# Mutating a minibinder against an aryl-sulfate sulfotransferase

The target was an aryl-sulfate sulfotransferase from Alphaproteobacteria, possibly a single domain of it.

Target sequence: MIAKHSLTIAGHATSVTIEREFWDEFKSIAESRGVSVNQLVAEIDSTRSGNLSSAIRVFVLREVKGRRAD

Starting binder sequence: SERERIVEEVLGDAEVYAELRDFMSESMSPDEERFVIAGLREPERLSATAIRALRARFRTLAGRGSEPARVLFDLMSRLEAAQ

Every structure and binding outcome here was estimated by computation, and none was measured.

## p.Glu32Asp and p.Ala50Leu

If we gave the starting binder p.Glu32Asp and p.Ala50Leu, it was predicted to bind far less strongly. Binder Glu32, on helix 3, had hydrogen-bonded to target Ser54 and rested against Val58, while binder Ala50, on helix 4, had grazed target Leu61 and Val64. The candidate could not be placed reliably, so either the shorter acid or the added bulk might have been responsible. The starting design remained the incumbent.

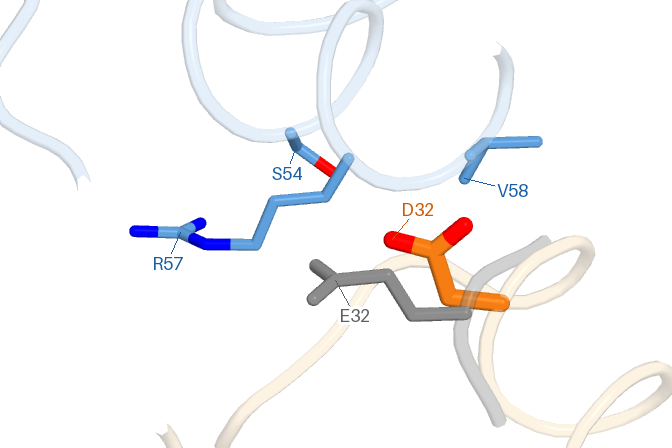
Here p.Glu32Asp is overlaid on the earlier pose, with the old side chain gray, the new one orange, and target Ser54, Arg57 and Val58 blue. In every panel, a dashed line is a polar contact in that particular model; some don't hold up in repeat predictions, and the text doesn't count them.

## p.Ser29Gln and p.Arg57His

As long as p.Ser29Gln and p.Arg57His were included, the binder was expected to fall far behind the incumbent. Its loop residue Ser29 had hydrogen-bonded to target Ser54. Its Arg57 had formed a salt bridge with target Glu19, while sitting near the like charge of the target's own Arg57. No dependable complex emerged, so we could not tell which mutation mattered.

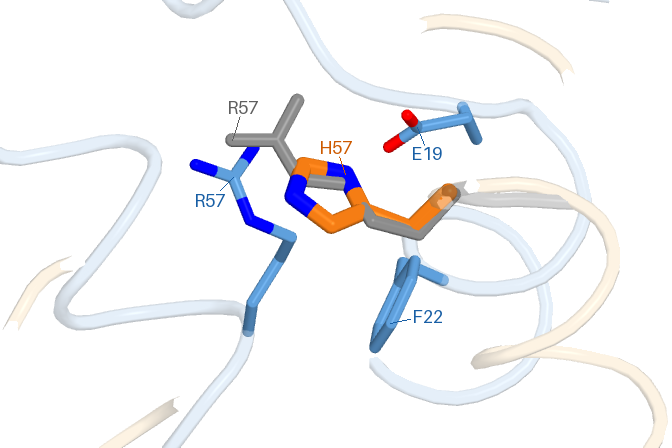
The binder's p.Arg57His is shown with target Glu19, Phe22 and Arg57.

## p.Ala48Pro and p.Glu67Arg

The model suggested that p.Ala48Pro and p.Glu67Arg left affinity higher than before. Binder Ala48 had only brushed the target's tail, whereas proline lay against target Arg68. Binder Arg52 also gained contact with target Glu21, and binder position 67 made no lasting contact either way. Proline often suits the start of a helix, making it the likelier contributor, though it was not tested alone. Both mutations were carried forward.

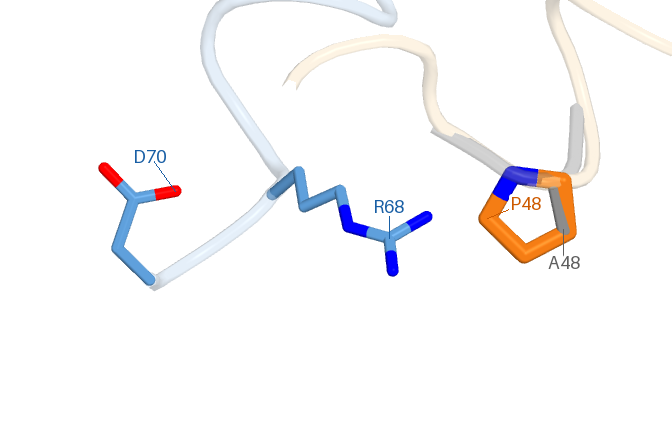
The binder's p.Ala48Pro appears beside target Arg68 and Asp70.

## p.Phe35Tyr and p.Arg59Phe

The sequence containing p.Phe35Tyr and p.Arg59Phe bound with about the same predicted tightness. Binder Tyr35 kept phenylalanine's contacts with target Leu61 and Lys65 and added a hydrogen bond to the Leu61 backbone. Binder position 59 lost a faint touch on target Met1. Elsewhere, binder Pro48 reached target Ala69, and binder Arg52 left target Glu21. So the extra hydrogen bond came with no net benefit, and the incumbent stayed.

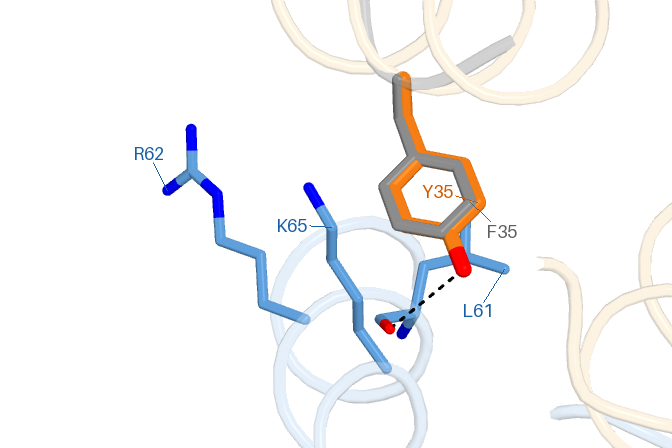
Target Leu61, Arg62 and Lys65 are drawn around p.Phe35Tyr.

## p.Arg3Met and p.Leu54Tyr

For the modelled complex, p.Arg3Met with p.Leu54Tyr was a strongly affinity-reducing change. Binder Arg3 had made no stable target contact, but binder Leu54 had nestled against target Leu61. The candidate's placement was uncertain, so we can only infer that a large ring with a polar tip fitted poorly where two leucines had met.

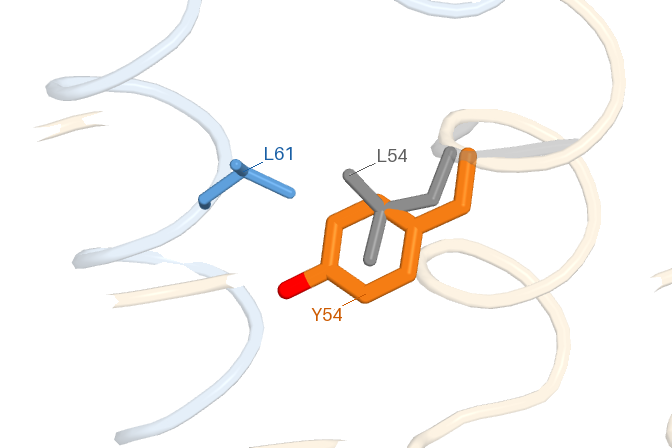
The binder's p.Leu54Tyr is shown with target Leu61.

## p.Glu32Ile and p.Ala56Glu

Once p.Glu32Ile and p.Ala56Glu were introduced, the design became a far weaker binder in the prediction. Binder Glu32 had lain against target Ser54, Arg57 and Val58, and binder Ala56 against target Glu19 and Glu21. Although no convincing arrangement was found, chemistry offered two suspects. Isoleucine branches close to the backbone, which suits a helix less well, and the new glutamate would have faced the target's acids.

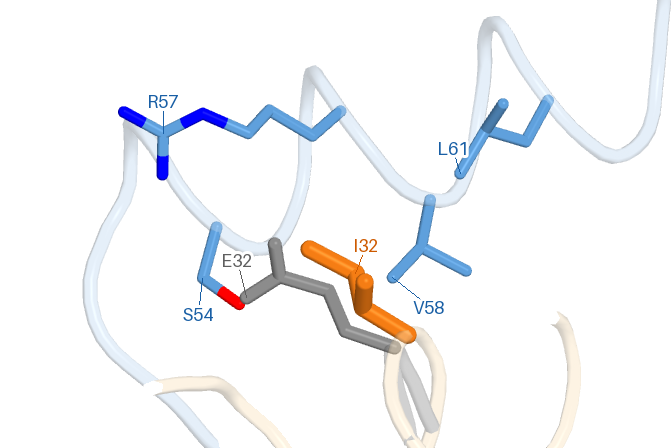
Here p.Glu32Ile is overlaid on the earlier pose, near target Ser54, Arg57, Val58 and Leu61.

## p.Glu32Asp and p.Ala50Ile

If the incumbent received p.Glu32Asp and p.Ala50Ile, it was predicted to bind much less strongly. Again there was no trustworthy complex. Aspartate might not have reached target Ser54 as binder Glu32 did, and isoleucine might have crowded target Leu61 and Val64. Notice that the first candidate also paired aspartate with a larger residue 50, so the two explanations remained entangled.

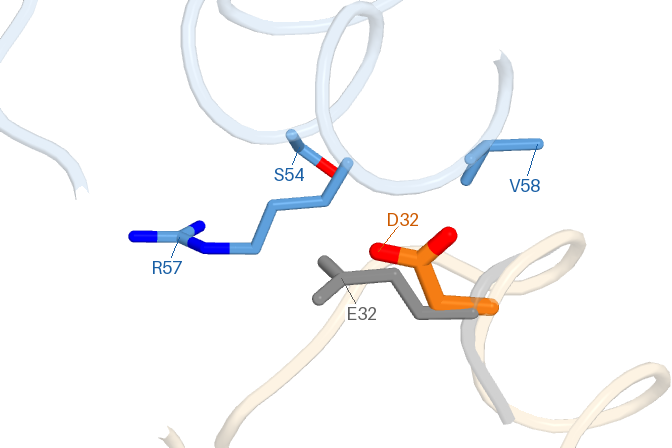
Target Ser54, Arg57 and Val58 accompany p.Glu32Asp, superimposed on the earlier pose.

## p.Asp31Glu and p.Thr60Gly

With p.Asp31Glu and p.Thr60Gly included, the binder was expected to underperform the incumbent. Binder Glu31 still touched target Val58 but lacked aspartate's salt bridge to target Arg62, so keeping the charge did not keep the interaction. Binder Gly60 gave up threonine's packing against target Ile2 and its hydrogen bond to Glu19. Packing also lapsed between binder Glu32 and target Ser54, and between binder Arg52 and target Glu21. Both mutations plausibly contributed.

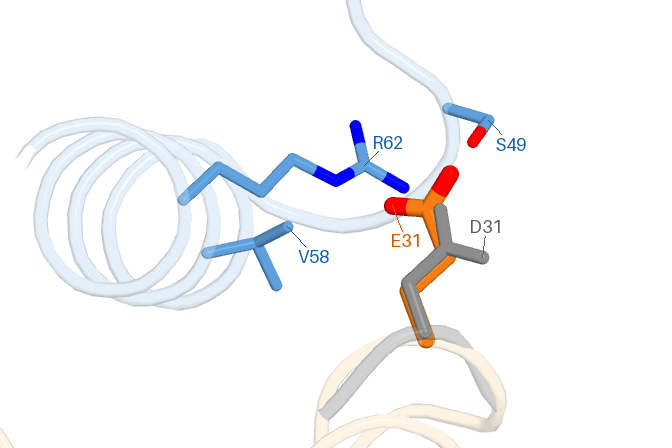
The binder's p.Asp31Glu appears with target Ser49, Val58 and Arg62.

## p.Asp31Tyr and p.Phe35Trp

The model suggested that p.Asp31Tyr and p.Phe35Trp left affinity far lower than before. Tyrosine removed the charge that binder Asp31 had offered target Arg62, and tryptophan enlarged the ring that had rested on target Leu61 and Lys65. Helix 3 may have become too bulky, but the candidate had no reliable structure in which to check.

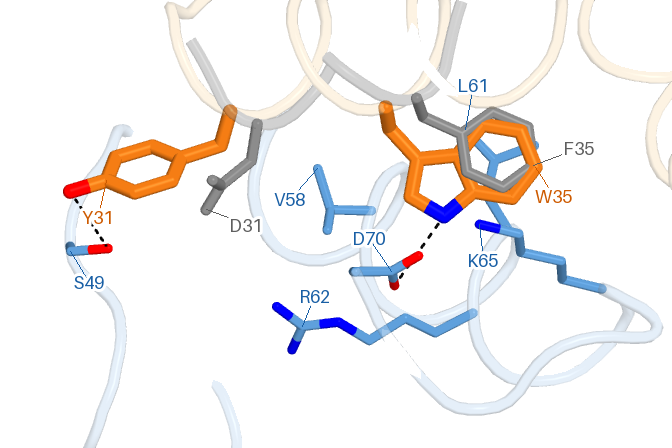
Both p.Phe35Trp and p.Asp31Tyr are shown with target Ser49, Val58, Leu61, Arg62, Lys65 and Asp70.

## p.Phe35Trp and p.Arg45Glu

The sequence containing p.Phe35Trp and p.Arg45Glu was computed to bind much more loosely. Binder Trp35 still lay on target Leu61 and Lys65. Binder loop position 45, previously without a lasting contact, now skimmed target Lys65 and Arg68, and binder Arg52 lost target Glu21. Those small shifts did not explain so large a drop, although tryptophan had now featured in two poor candidates.

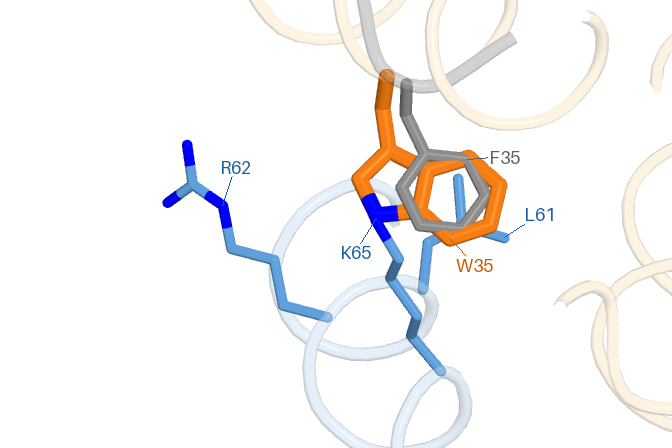
Target Leu61, Arg62 and Lys65 are drawn beside p.Phe35Trp.

## p.Leu46Lys and p.Leu54Asp

For the binder on its target, p.Leu46Lys with p.Leu54Asp was predicted to reduce affinity sharply. Binder Leu46, in a loop, had no persistent target contact, whereas aspartate at binder position 54 would have put a charge against the greasy target Leu61. No clear binding mode emerged. Taken with the earlier tyrosine, this suggested that position 54 preferred a moderately sized, nonpolar side chain.

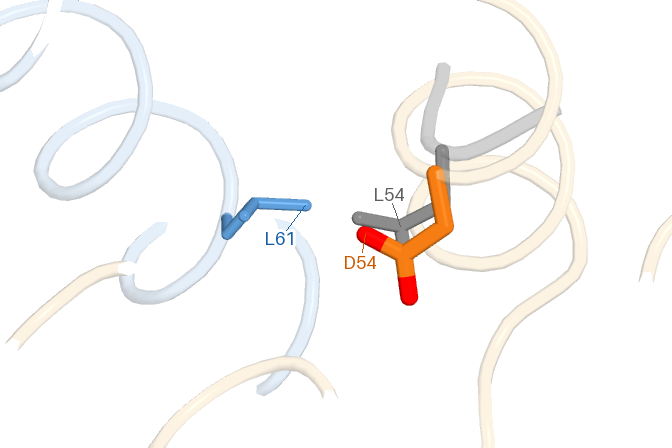
Here p.Leu54Asp is overlaid on the earlier pose beside target Leu61.

## p.Ala53Leu and p.Arg57Gln

Once p.Ala53Leu and p.Arg57Gln were introduced, the design became a tighter binder in the model. Binder Ala53 had touched only target Phe22, but leucine spread across target Glu21, Phe22, Glu25, Leu61 and Val64, apparently filling a partly hydrophobic hollow. Binder Gln57 gave up the salt bridge to target Glu19, yet stayed against target Arg57 without a like charge.

Meanwhile, binder Arg52 traded its contact with target Glu21 for a salt bridge to Glu25. Binder Ser29 lost its hydrogen bond to target Ser54, and binder Ala56 parted from target Glu19. Better packing, less repulsion or both could have outweighed those losses. This candidate became the incumbent, with both mutations retained.

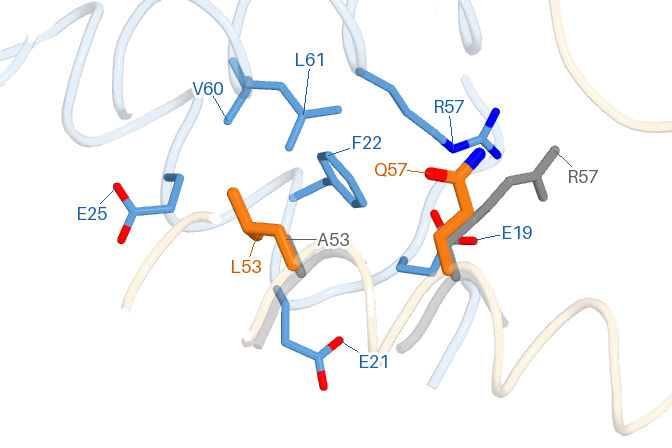
Both p.Ala53Leu and p.Arg57Gln appear with target Glu19, Glu21, Phe22, Glu25, Arg57, Val60 and Leu61.

## p.Tyr17Phe and p.Leu20Met

If we added p.Tyr17Phe and p.Leu20Met, the binder was predicted to bind about as strongly as before. Both positions lay on binder helix 2, and neither engaged the target before or after these conservative swaps. They were not kept.

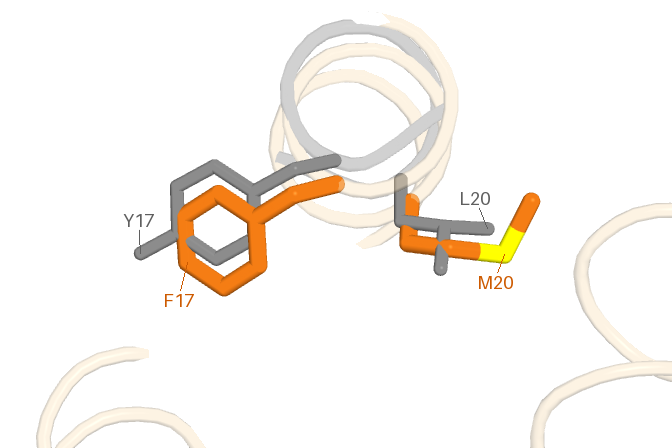
The binder's p.Tyr17Phe and p.Leu20Met are shown, with no target residue near enough to draw.

## p.Glu32Leu and p.Gln57Gly

As long as it carried p.Glu32Leu and p.Gln57Gly, the binder was expected to trail the incumbent. By now, binder Glu32 had a salt bridge to target Arg57 as well as its hydrogen bond to Ser54, and leucine kept only the contact with target Val58. Binder Gly57 let go of target Arg57 and merely grazed Glu19 and Phe22, while binder Ala56 regained target Glu19. The lost contacts, or glycine's tendency to loosen a helix, might have explained the decline.

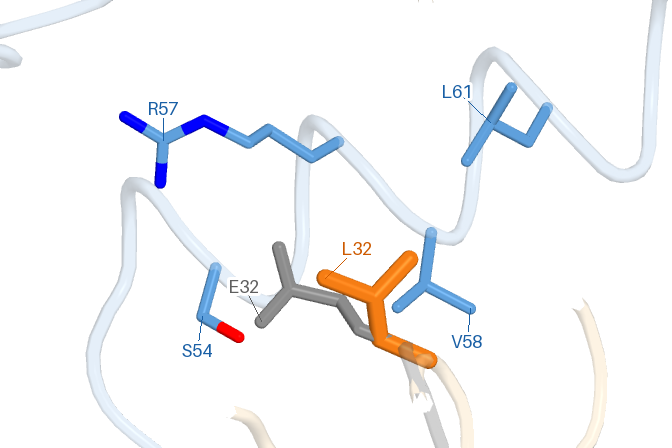
Target Ser54, Arg57, Val58 and Leu61 are drawn around p.Glu32Leu.

## p.Glu32Leu and p.Gln57Tyr

The model suggested that p.Glu32Leu and p.Gln57Tyr left affinity roughly where it was. Binder Leu32 again lacked glutamate's polar contacts and only brushed target Val58 and Leu61. This time, however, binder Tyr57 leaned on target Phe22 as well as Arg57, and binder Ser29 recovered its hydrogen bond to target Ser54. Compare the previous candidate: with leucine at 32, tyrosine served better than glycine, and Glu32 proved replaceable. Still, the incumbent stayed.

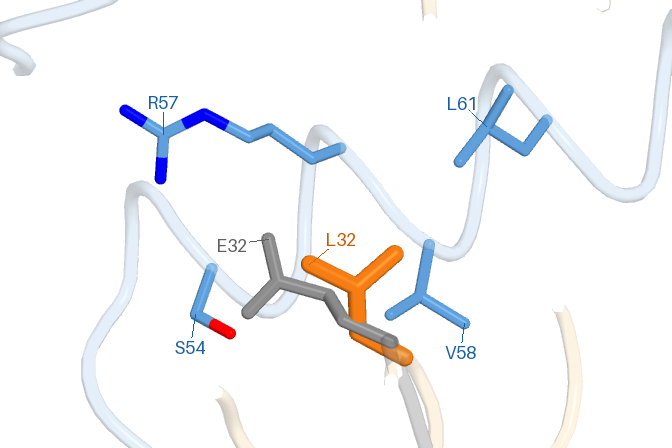
This candidate's p.Glu32Leu is shown with target Ser54, Arg57, Val58 and Leu61.

## p.Thr49Phe and p.Ala56Ile

The sequence containing p.Thr49Phe and p.Ala56Ile bound far more loosely in the prediction. Binder Phe49 kept threonine's partners, target Glu25 and Val64, and binder Ile56 touched target Glu19 in addition to Glu21. Binder Phe35 and Gln57 even gained target Arg62 and Phe22, respectively. But target Glu25 lost both its salt bridge to binder Arg52 and its contact with binder Leu53. The added bulk may have unsettled helix 4 despite the new contacts.

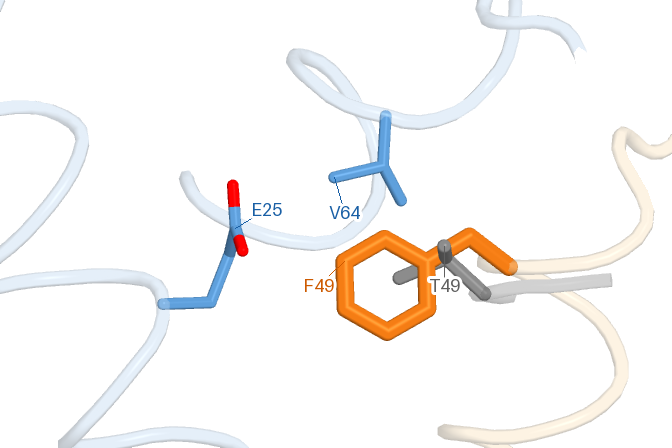
The binder's p.Thr49Phe appears beside target Glu25 and Val64.

## p.Arg3His and p.Arg59Lys

For the modelled complex, p.Arg3His with p.Arg59Lys was an essentially affinity-neutral change. Neither binder position held on to the target in either design, even though 59 lay on helix 4 among residues that did. The incumbent was unchanged.

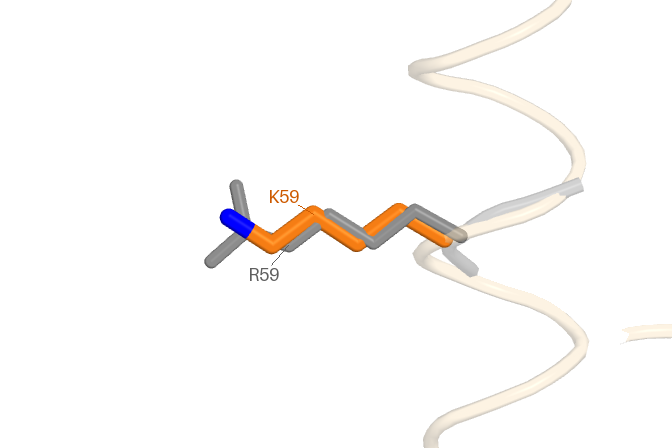
The binder's p.Arg59Lys is shown, with no target residue within drawing range.

## p.Ser29Phe and p.Arg52Gln

Once p.Ser29Phe and p.Arg52Gln were introduced, the design was predicted to be a much weaker binder. Binder Ser29 had only skimmed target Ser54 and Val58, whereas phenylalanine settled against target Asn51 and Ser54. Binder Gln52 lost the salt bridge to target Glu25. Packing also disappeared between binder Leu53 and target Glu25, and between binder Glu32 and target Arg57. Again a large drop accompanied losses at target Glu25, although the new ring could have shared the blame.

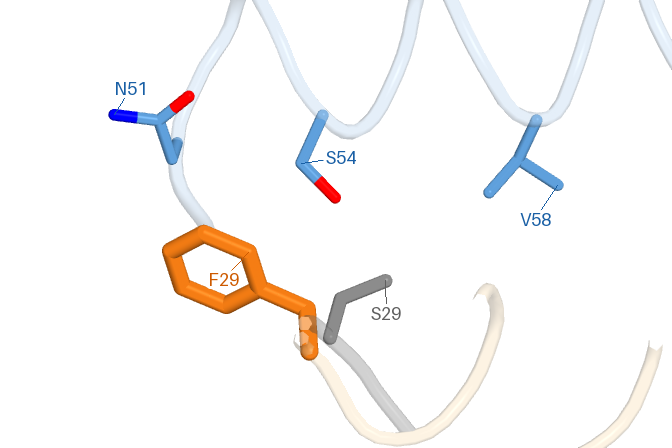
Target Asn51, Ser54 and Val58 are drawn with p.Ser29Phe.

## p.Glu32Asp and p.Ala56Leu

If the incumbent took on p.Glu32Asp and p.Ala56Leu, it was expected to bind far less strongly. Binder Glu32 had engaged target Ser54, Arg57 and Val58, and binder Ala56 had sat against target Glu21. The candidate could not be positioned with confidence. Aspartate favors helices less than glutamate or leucine does, and a larger residue 56 might have been crowded, but neither effect was isolated.

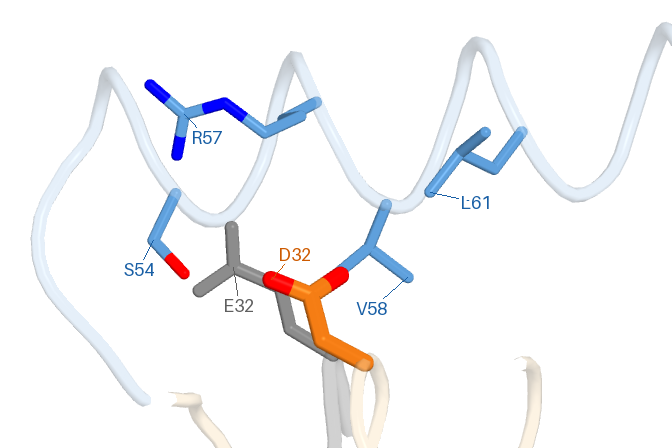
The binder's p.Glu32Asp appears with target Ser54, Arg57, Val58 and Leu61.

## What this target wanted from a binder

The best design overall carried p.Ala48Pro, p.Ala53Leu, p.Arg57Gln and p.Glu67Arg. It was predicted to bind far better than the start, with a confidently modelled interface.

Final sequence: SERERIVEEVLGDAEVYAELRDFMSESMSPDEERFVIAGLREPERLSPTAIRLLRAQFRTLAGRGSRPARVLFDLMSRLEAAQ

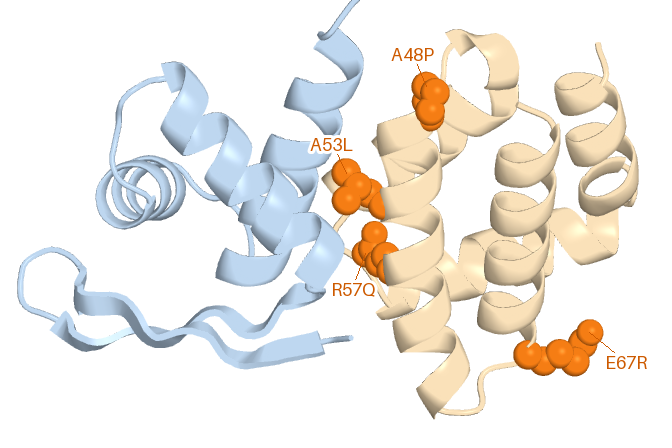
The whole final complex shows the target in pale blue and the binder in pale orange, with side chains that differ from the start as orange spheres.

So what should we take away? On binder helix 4, the predictions favored leucines at 53 and 54, which together covered the target's hydrophobic patch of Phe22, Leu61 and Val64. Around them, they favored proline at 48, compact Thr49 and Ala56, a positive Arg52 facing target Glu25, and Thr60 against target Ile2. Opposite target Arg57, binder position 57 did well with neutral glutamine and accommodated tyrosine.

On binder helix 3, they favored Asp31 paired with target Arg62, and phenylalanine or tyrosine at 35 over target Leu61 and Lys65. Binder Glu32 suited target Ser54 and Arg57, although leucine was tolerated alongside binder Tyr57.

The predictions went against binders with aspartate or isoleucine at 32, tryptophan at 35, extra bulk at 49, 50 or 56, tyrosine or aspartate at 54, glycine at 57 or 60, or broken salt bridges at 31 or 52. Because every candidate changed two residues together, these preferences at single positions remained inferences.